# Side-chain changes in a minibinder for a siderophore-interacting protein

The target was a siderophore-interacting protein from Pseudomonadota.

Target sequence: MFAGDATALPGIQSIARRLPSGINAKAYVEVPSGDDRQPIDSPARLRVQWMNAQSEPGLTLCQSLLHRPLPTGPGYIWMAGESAAIKKLKLHYLQDRELPRHSVSAKGYWKAGESDHRDS

Starting minibinder: NPPTNEELLSKLEEVQKAIEKIIAKGKKGVYSPRMVELQDQTDLLRIAVVFKPGVSPEVEKKIEKLIDLVEGYAAALAAQ

The predicted pose of the binder on its target:
């Protein structure tokens, strides 16, 4: 599973194109508008759910994902975007869903109202 | 005894921490495409271990190569 905003889209594309064939994957991408959607190519059976951003960064991602059931069996969660929203999702998956730490990747690419030290 | 998947995942956690330290020490704010690719390789190897039961010698070799590369970048940064 991928989850992110427009800043995460290049990272999602990079990893998705290198996934093994024969797995199912889902991406949840929050973008400012439908004009910001870009193709995500993958050897995996990838399905993309595009969502429109609200005024608070990552709010639509959190509203959609905090209640969504996860598939059973082996899985990996890759998330990137606004640091506070991604941290909230990371803690949810690790603490509330009790996923193994090695199955969750979370990267804060930016922080709303933060200084210029947020680049990585 | 070959390493378990859990041991391989532990090694990949240490690699991720090392990459994060290298990025944090780049206090000039210089973004390195090489550091992004190393992060992507780490994620792809974690995916390979999570989805593949048993230990793959090819995956183990790739993890060891990644460790050596990250250690080299850390040493070069410390020498500045």
């Amino acid at each position: 599973m991928f989850a992110g905003d427009a800043t995460a889209l290049p990272g999602i594309q990079s990893i998705a194109r290198r996934l093994p064939s024969g797995i199912n994957a889902k991406a949840y991408v929050e973008v400012p508008s439908g004009d910001d959607r870009q193709p995500i190519d993958s050897p995996a059976r990838l399905r993309v759910q595009w969502m429109n951003a609200q005024s608070e960064p990552g709010l639509t991602l959190c509203q959609s994902l905090l209640h969504r059931p996860l598939p059973t069996g082996p899985g990996y969660i890759w998330m990137a975007g606004e640091s506070a929203a991604i941290k909230k999702l990371k803690l949810h998956y690790l603490q509330d869903r009790e996923l193994p730490r090695h199955s969750v990747s979370a990267k804060g690419y930016w922080k709303a109202g933060e200084s210029d030290h947020r680049d990585s | 005894n070959p390493p378990t998947n859990e041991e391989l995942l532990s090694k990949l956690e240490e690699v991720q921490k090392a990459i994060e330290k290298i990025i944090a020490k780049g206090k000039k704010g210089v973004y390195s495409p090489r550091m992004v690719e190393l992060q992507d390789q780490t994620d792809l190897l974690r995916i390979a271990v999570v989805f593949k039961p048993g230990v793959s010698p090819e995956v183990e070799k790739k993890i060891e190569k990644l460790i050596d590369l990250v250690e080299g970048y850390a040493a070069a940064l410390a020498a500045q």

All structures and binding outcomes here were predicted by computation, and none was measured.

## Helix 2 and its surroundings

The first variant, V36M with P57E, scored about level with the starting design. Neither position touched the target steadily, before or after. The starting design remained the parent sequence, the best so far and the basis for the next variant.

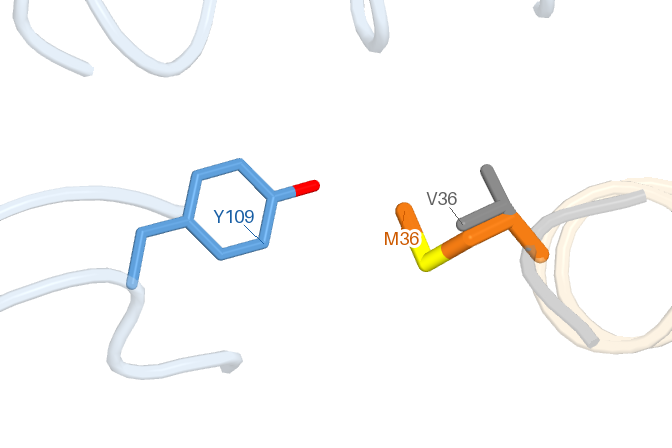
V36M near the target's Tyr109, with the old side chain gray, the new one orange and target residues blue. These views use one predicted model apiece and draw its polar contacts as dashes; the text counts only contacts that most of the models share.

R46L with I47V was predicted to weaken binding. The binder's Arg46 had hydrogen-bonded to the target's Tyr76 and to its backbone at Arg101, His102 and Val104. Leucine cannot make such bonds and only rested against Tyr76. Val47 kept isoleucine's contacts and added the target's Pro20, so losing arginine was the likelier cause.

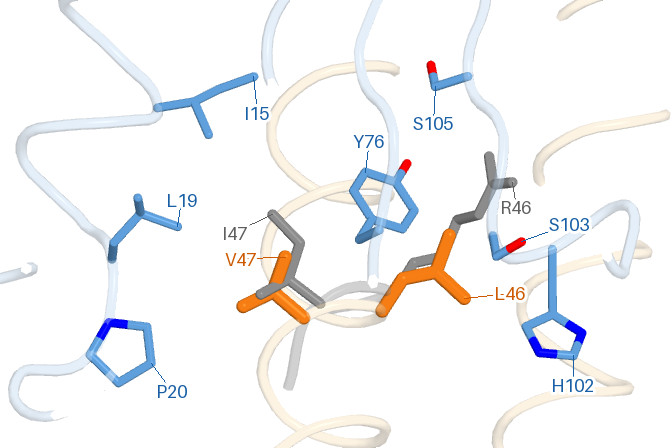
R46L and I47V, with target residues including Leu19, Pro20, Tyr76 and His102.

With Q41E and E60Y, the modelled interaction got stronger. Neither original residue had a steady partner. Glu41 formed a salt bridge with the target's Arg18, replacing one from the binder's Glu37, while Tyr60 lay against the target's His102. The binder's Val50 also settled onto target residues Pro74, Gly75 and Tyr76. Either mutation may have helped, and both entered the parent sequence.

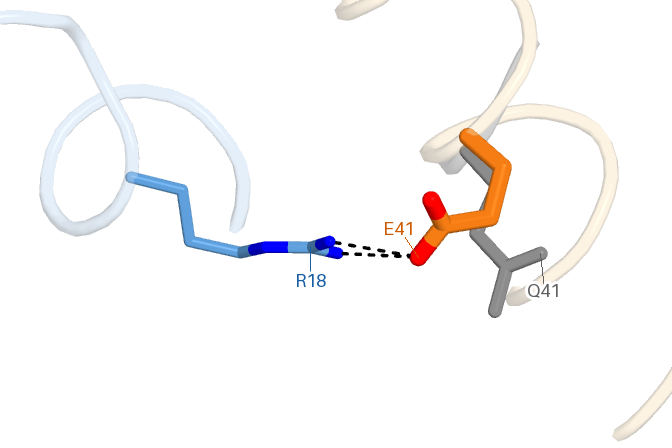
Q41E and the target's Arg18.

The variant carrying A24K, K28E and T42L scored below this new parent. None of these positions contacted the target steadily. The binder's Arg46 lost its hydrogen bond to the target's Tyr76, and Val50 lost some packing, but how the mutations caused this was unclear.

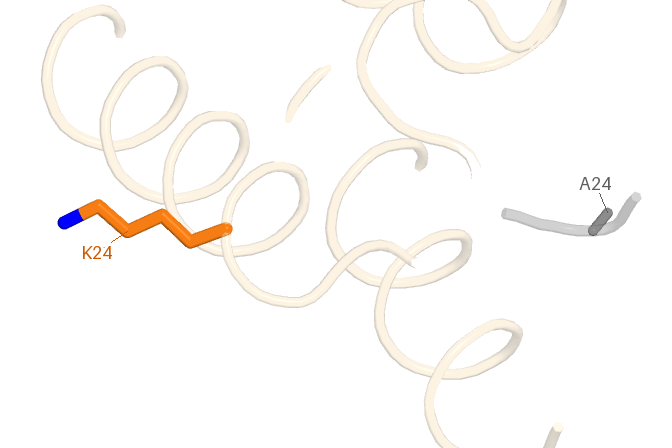
A24K, with the old binder overlaid on the new pose and no target residue close enough to draw.

## The polar centre and its flanks

Y31F, D43N and D68L together were predicted to weaken binding greatly, and no reliable complex emerged. The binder's Asp43 had hydrogen-bonded to the target's Tyr76, Trp78 and Ser105 and paired with Lys107. Asp68 had paired with the target's Arg101, while Tyr31 only grazed its Tyr109. Removing both negative charges plausibly hurt, though no mutation could be singled out.

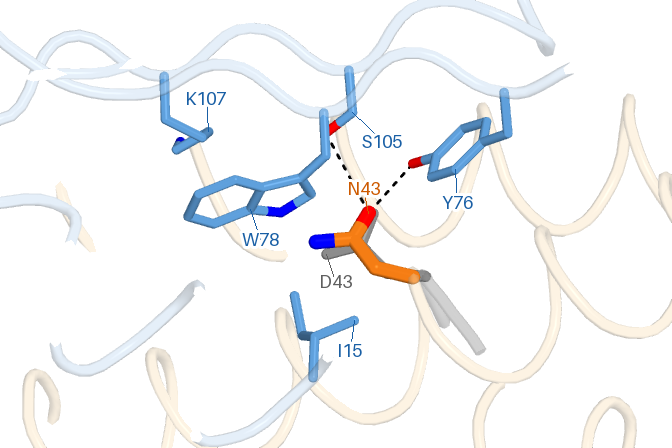
D43N among the target's Ile15, Tyr76, Trp78, Ser105 and Lys107.

The modelled interaction also got much weaker with R34A and Q39L. Position 34 had no steady contact, and Leu39 leaned on the target's Lys107 as glutamine had. Yet the binder shifted, and its Arg46 lost its bonds to the target backbone. The local contacts did not explain that movement.

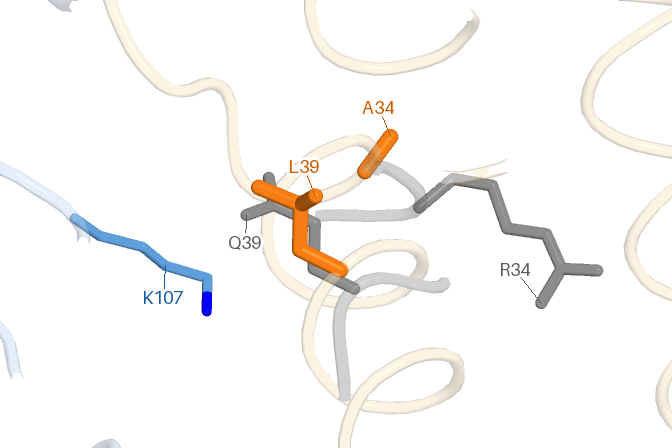
Q39L and R34A, with the target's Lys107.

K28L with Y60E scored far below the parent sequence. Position 28 still had no partner, while returning to Glu60 removed the ring that had met the target's His102. The binder's Val50 lost much of its packing too, suggesting that tyrosine helped seat this part of the interface.

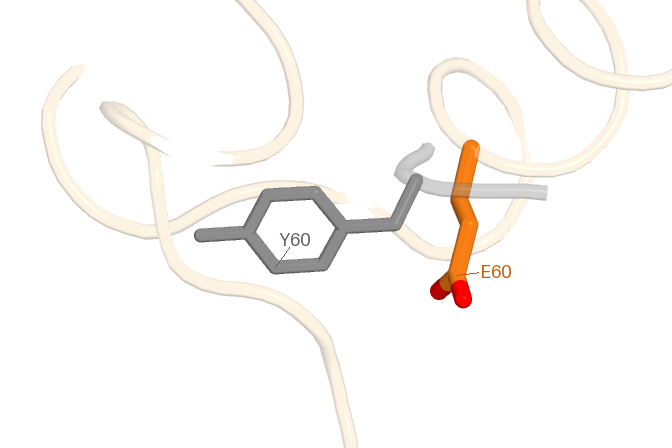
Y60E, with the old binder overlaid on the new pose and no target residue near enough to show.

## Val50 and helix 3

Combining V50I with E64D sharply weakened predicted binding. The larger Ile50 left the target's Pro74 and Gly75 and touched His102. Asp64, one carbon shorter than glutamate, lost the salt bridge to the target's Arg101, so reach probably mattered as well as charge. The binder moved, and its Arg46 again let go of the target backbone.

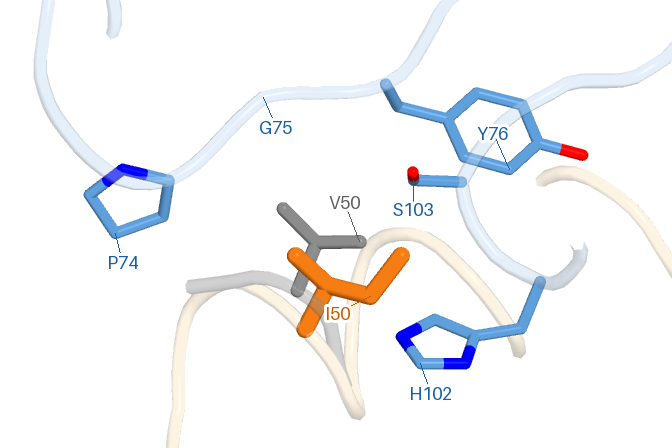
V50I beside the target's Pro74, Gly75, Tyr76, His102 and Ser103.

Paired instead with Y60K, V50I scored below the parent sequence. Ile50 kept most of valine's contacts but traded the target's Ser103 for His102. Lys60 found no steady partner, and the binder's Ile63 lost His102 as well. A flexible, charged chain seemed a poor substitute for the ring, although isoleucine may have contributed.

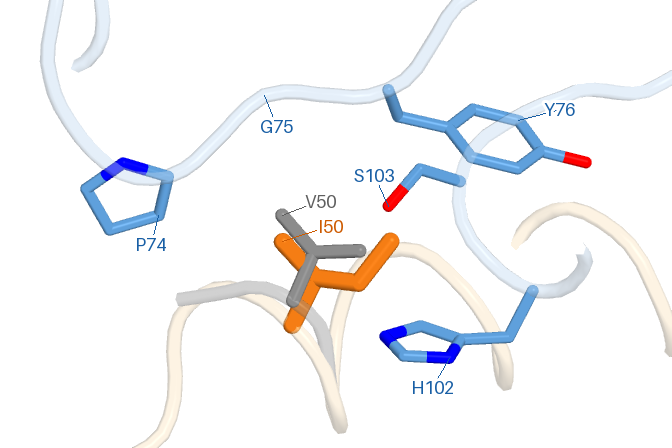
V50I with target residues Pro74, Gly75, Tyr76, His102 and Ser103.

D43G, E64S and I67F scored far below the parent and gave no dependable pose. Glycine removed the side chain behind Asp43's polar network and tends to destabilize helices. The binder's Glu64 and Ile67 had both engaged the target's Arg101, so two regions were disturbed at once.

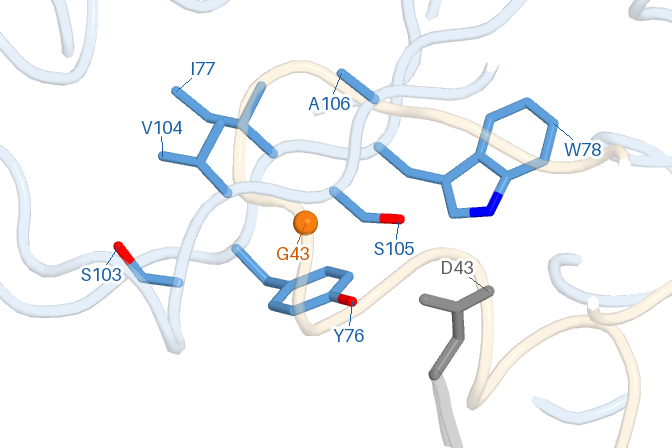
D43G overlaid on the earlier design's pose, with target residues including Tyr76, Trp78 and Ser105.

V50I with F51I made the modelled interaction much weaker. Ile50 again exchanged the target's Ser103 for His102, and Ile51 touched its Ile23 where phenylalanine had met Pro74. The binder's Tyr60 and Ile63 both lost His102, possibly because Ile50 crowded it, though V50I was never tried alone.

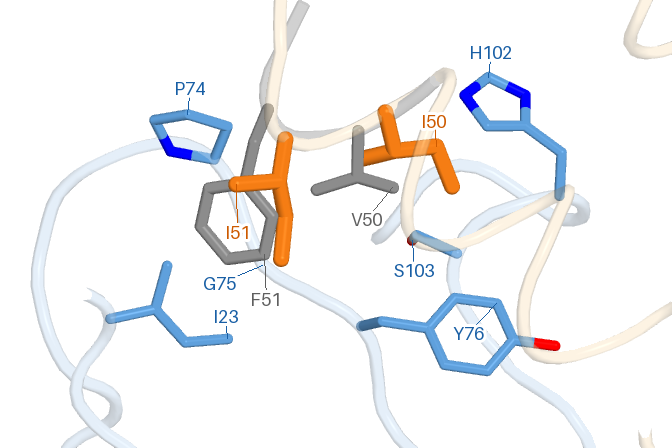
V50I and F51I, with target residues including Ile23, Pro74 and His102.

## The Tyr31 loop and helix 2

E14K, V36M and K65E were together predicted to strengthen binding. Positions 14 and 65 stayed free of steady contacts, and Met36 merely brushed the target's Tyr109, but the binder's Tyr31 gained packing against target residues Lys107 and Gly108. The benefit may have been indirect, and V36M had brought no clear gain when paired with P57E. All three mutations joined the parent sequence.

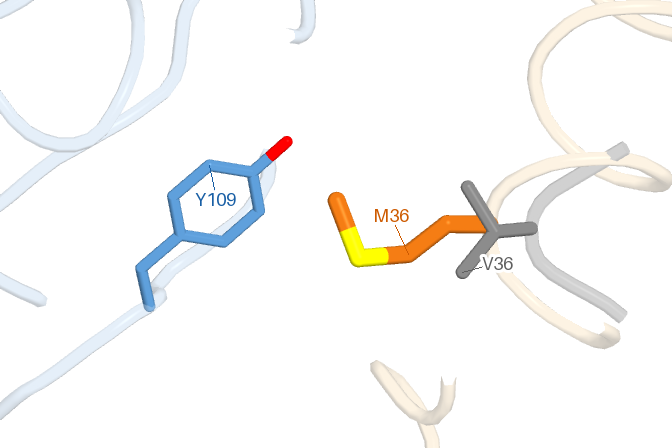
V36M and the target's Tyr109.

The variant with V50W, F51W and I63S scored far below the updated parent, with no trustworthy pose. The binder's Val50 and Phe51 had fitted against the target's Pro74 region, where two tryptophans may have been too bulky. Serine also removed the hydrophobic side chain with which Ile63 had met the target's His102.

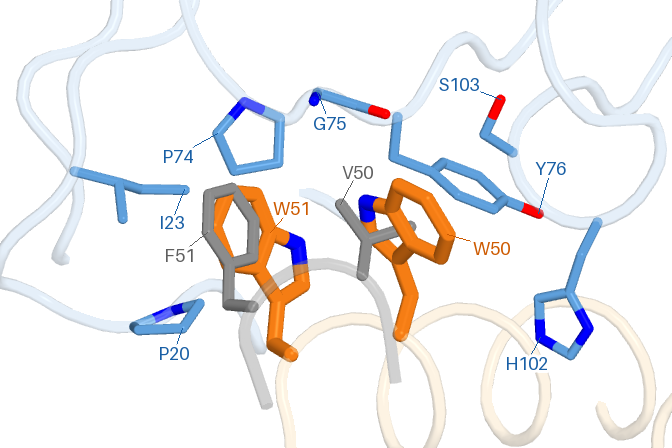
V50W and F51W, with target residues including Pro74, Gly75 and Tyr76.

Y31M, R46M and E71D greatly weakened the modelled interaction. Met31 lost tyrosine's hold on the target's Lys107 to Tyr109, including a hydrogen bond to the Gly108 backbone. Met46 kept only packing against the target's Tyr76, and the shorter Asp71 lost salt bridges to its Lys90 and Arg101. The binder shifted, and any of these losses could have contributed.

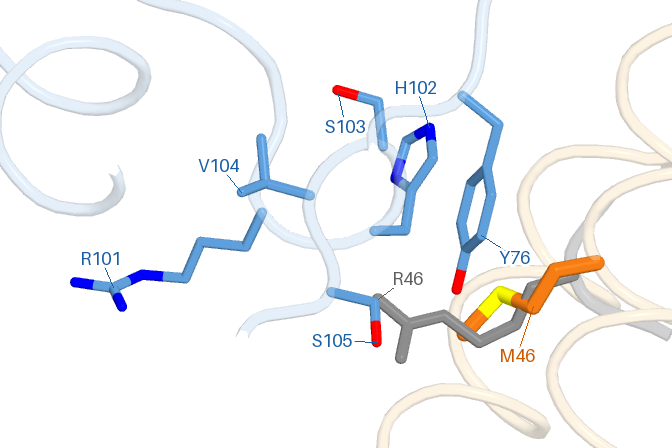
R46M with the target's Tyr76 and its stretch from Arg101 to Ser105.

D43N, R46E and L77V were predicted to weaken binding. Asn43 kept aspartate's hydrogen bonds but replaced the salt bridge to the target's Lys107 with a neutral hydrogen bond, so asparagine could occupy this site. Glu46 still bonded to the target's Tyr76 but lost the backbone bonds, presumably because a carboxylate cannot donate to carbonyl oxygens. Position 77 had no steady contact either way.

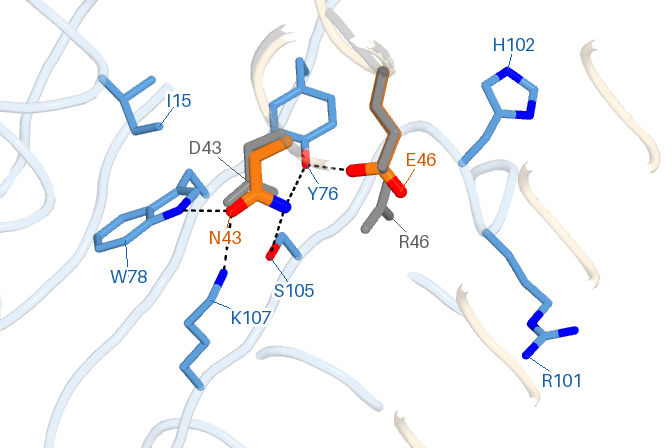
D43N and R46E, with target residues including Tyr76, Trp78, Ser105 and Lys107.

R46I with F51W scored far below the parent sequence. Ile46 touched the target's Tyr76 without arginine's hydrogen bonds, while Trp51 left the target's Pro74 for Pro20, Gly22 and Ile23. The binder moved, and its Tyr31 came away from target residues Lys107 and Gly108.

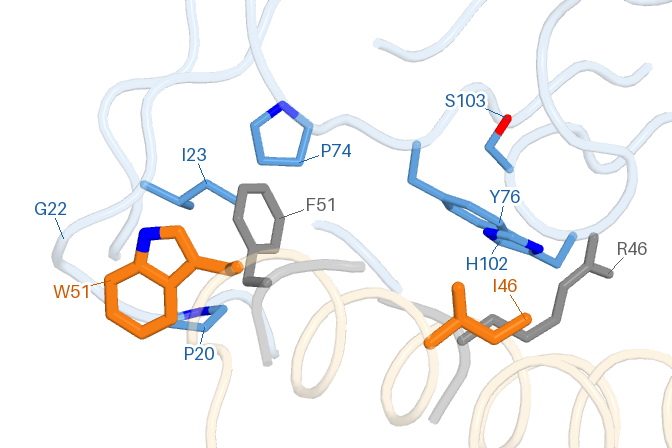
R46I and F51W, with target residues including Pro20, Ile23, Pro74 and Tyr76.

## The interface as a whole

The best design carried E14K, V36M, Q41E, E60Y and K65E. It scored far above the starting design, with a confidently predicted interface.

Final sequence: NPPTNEELLSKLEKVQKAIEKIIAKGKKGVYSPRMMELQDETDLLRIAVVFKPGVSPEVYKKIEELIDLVEGYAAALAAQ

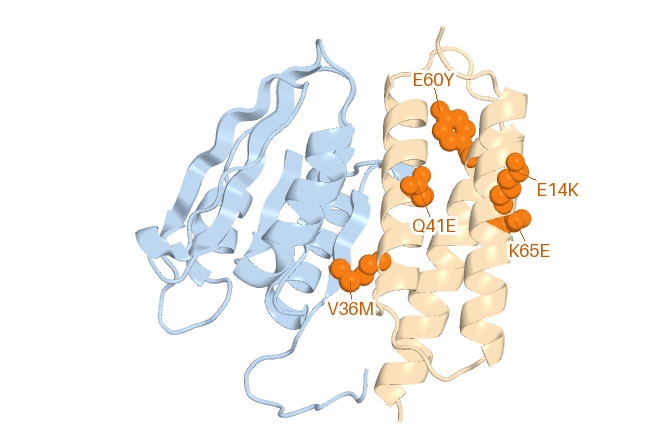
The final complex, with the target pale blue, the binder pale orange and side chains that differ from the start as orange spheres.

The predictions favored a polar centre on the binder's helix 2: Asp43 facing the target's Tyr76, Trp78, Ser105 and Lys107, and Arg46 donating hydrogen bonds to its backbone. Around this centre they favored acidic side chains, with Glu41 facing the target's Arg18 and Glu64, Asp68 and Glu71 facing its Arg101.

The favored packing came from the binder's Ile47 against the target's Leu19 and Tyr76, Val50 and Phe51 against Pro74, Tyr60 and Ile63 against His102, and Tyr31 against Lys107 to Tyr109.

Mutations always came in groups, so individual preferences remained inferences. Still, the predictions argued against replacing the binder's Asp43 or Arg46, enlarging Val50, losing the rings of Tyr31, Phe51 or Tyr60, or shortening Glu64 or Glu71.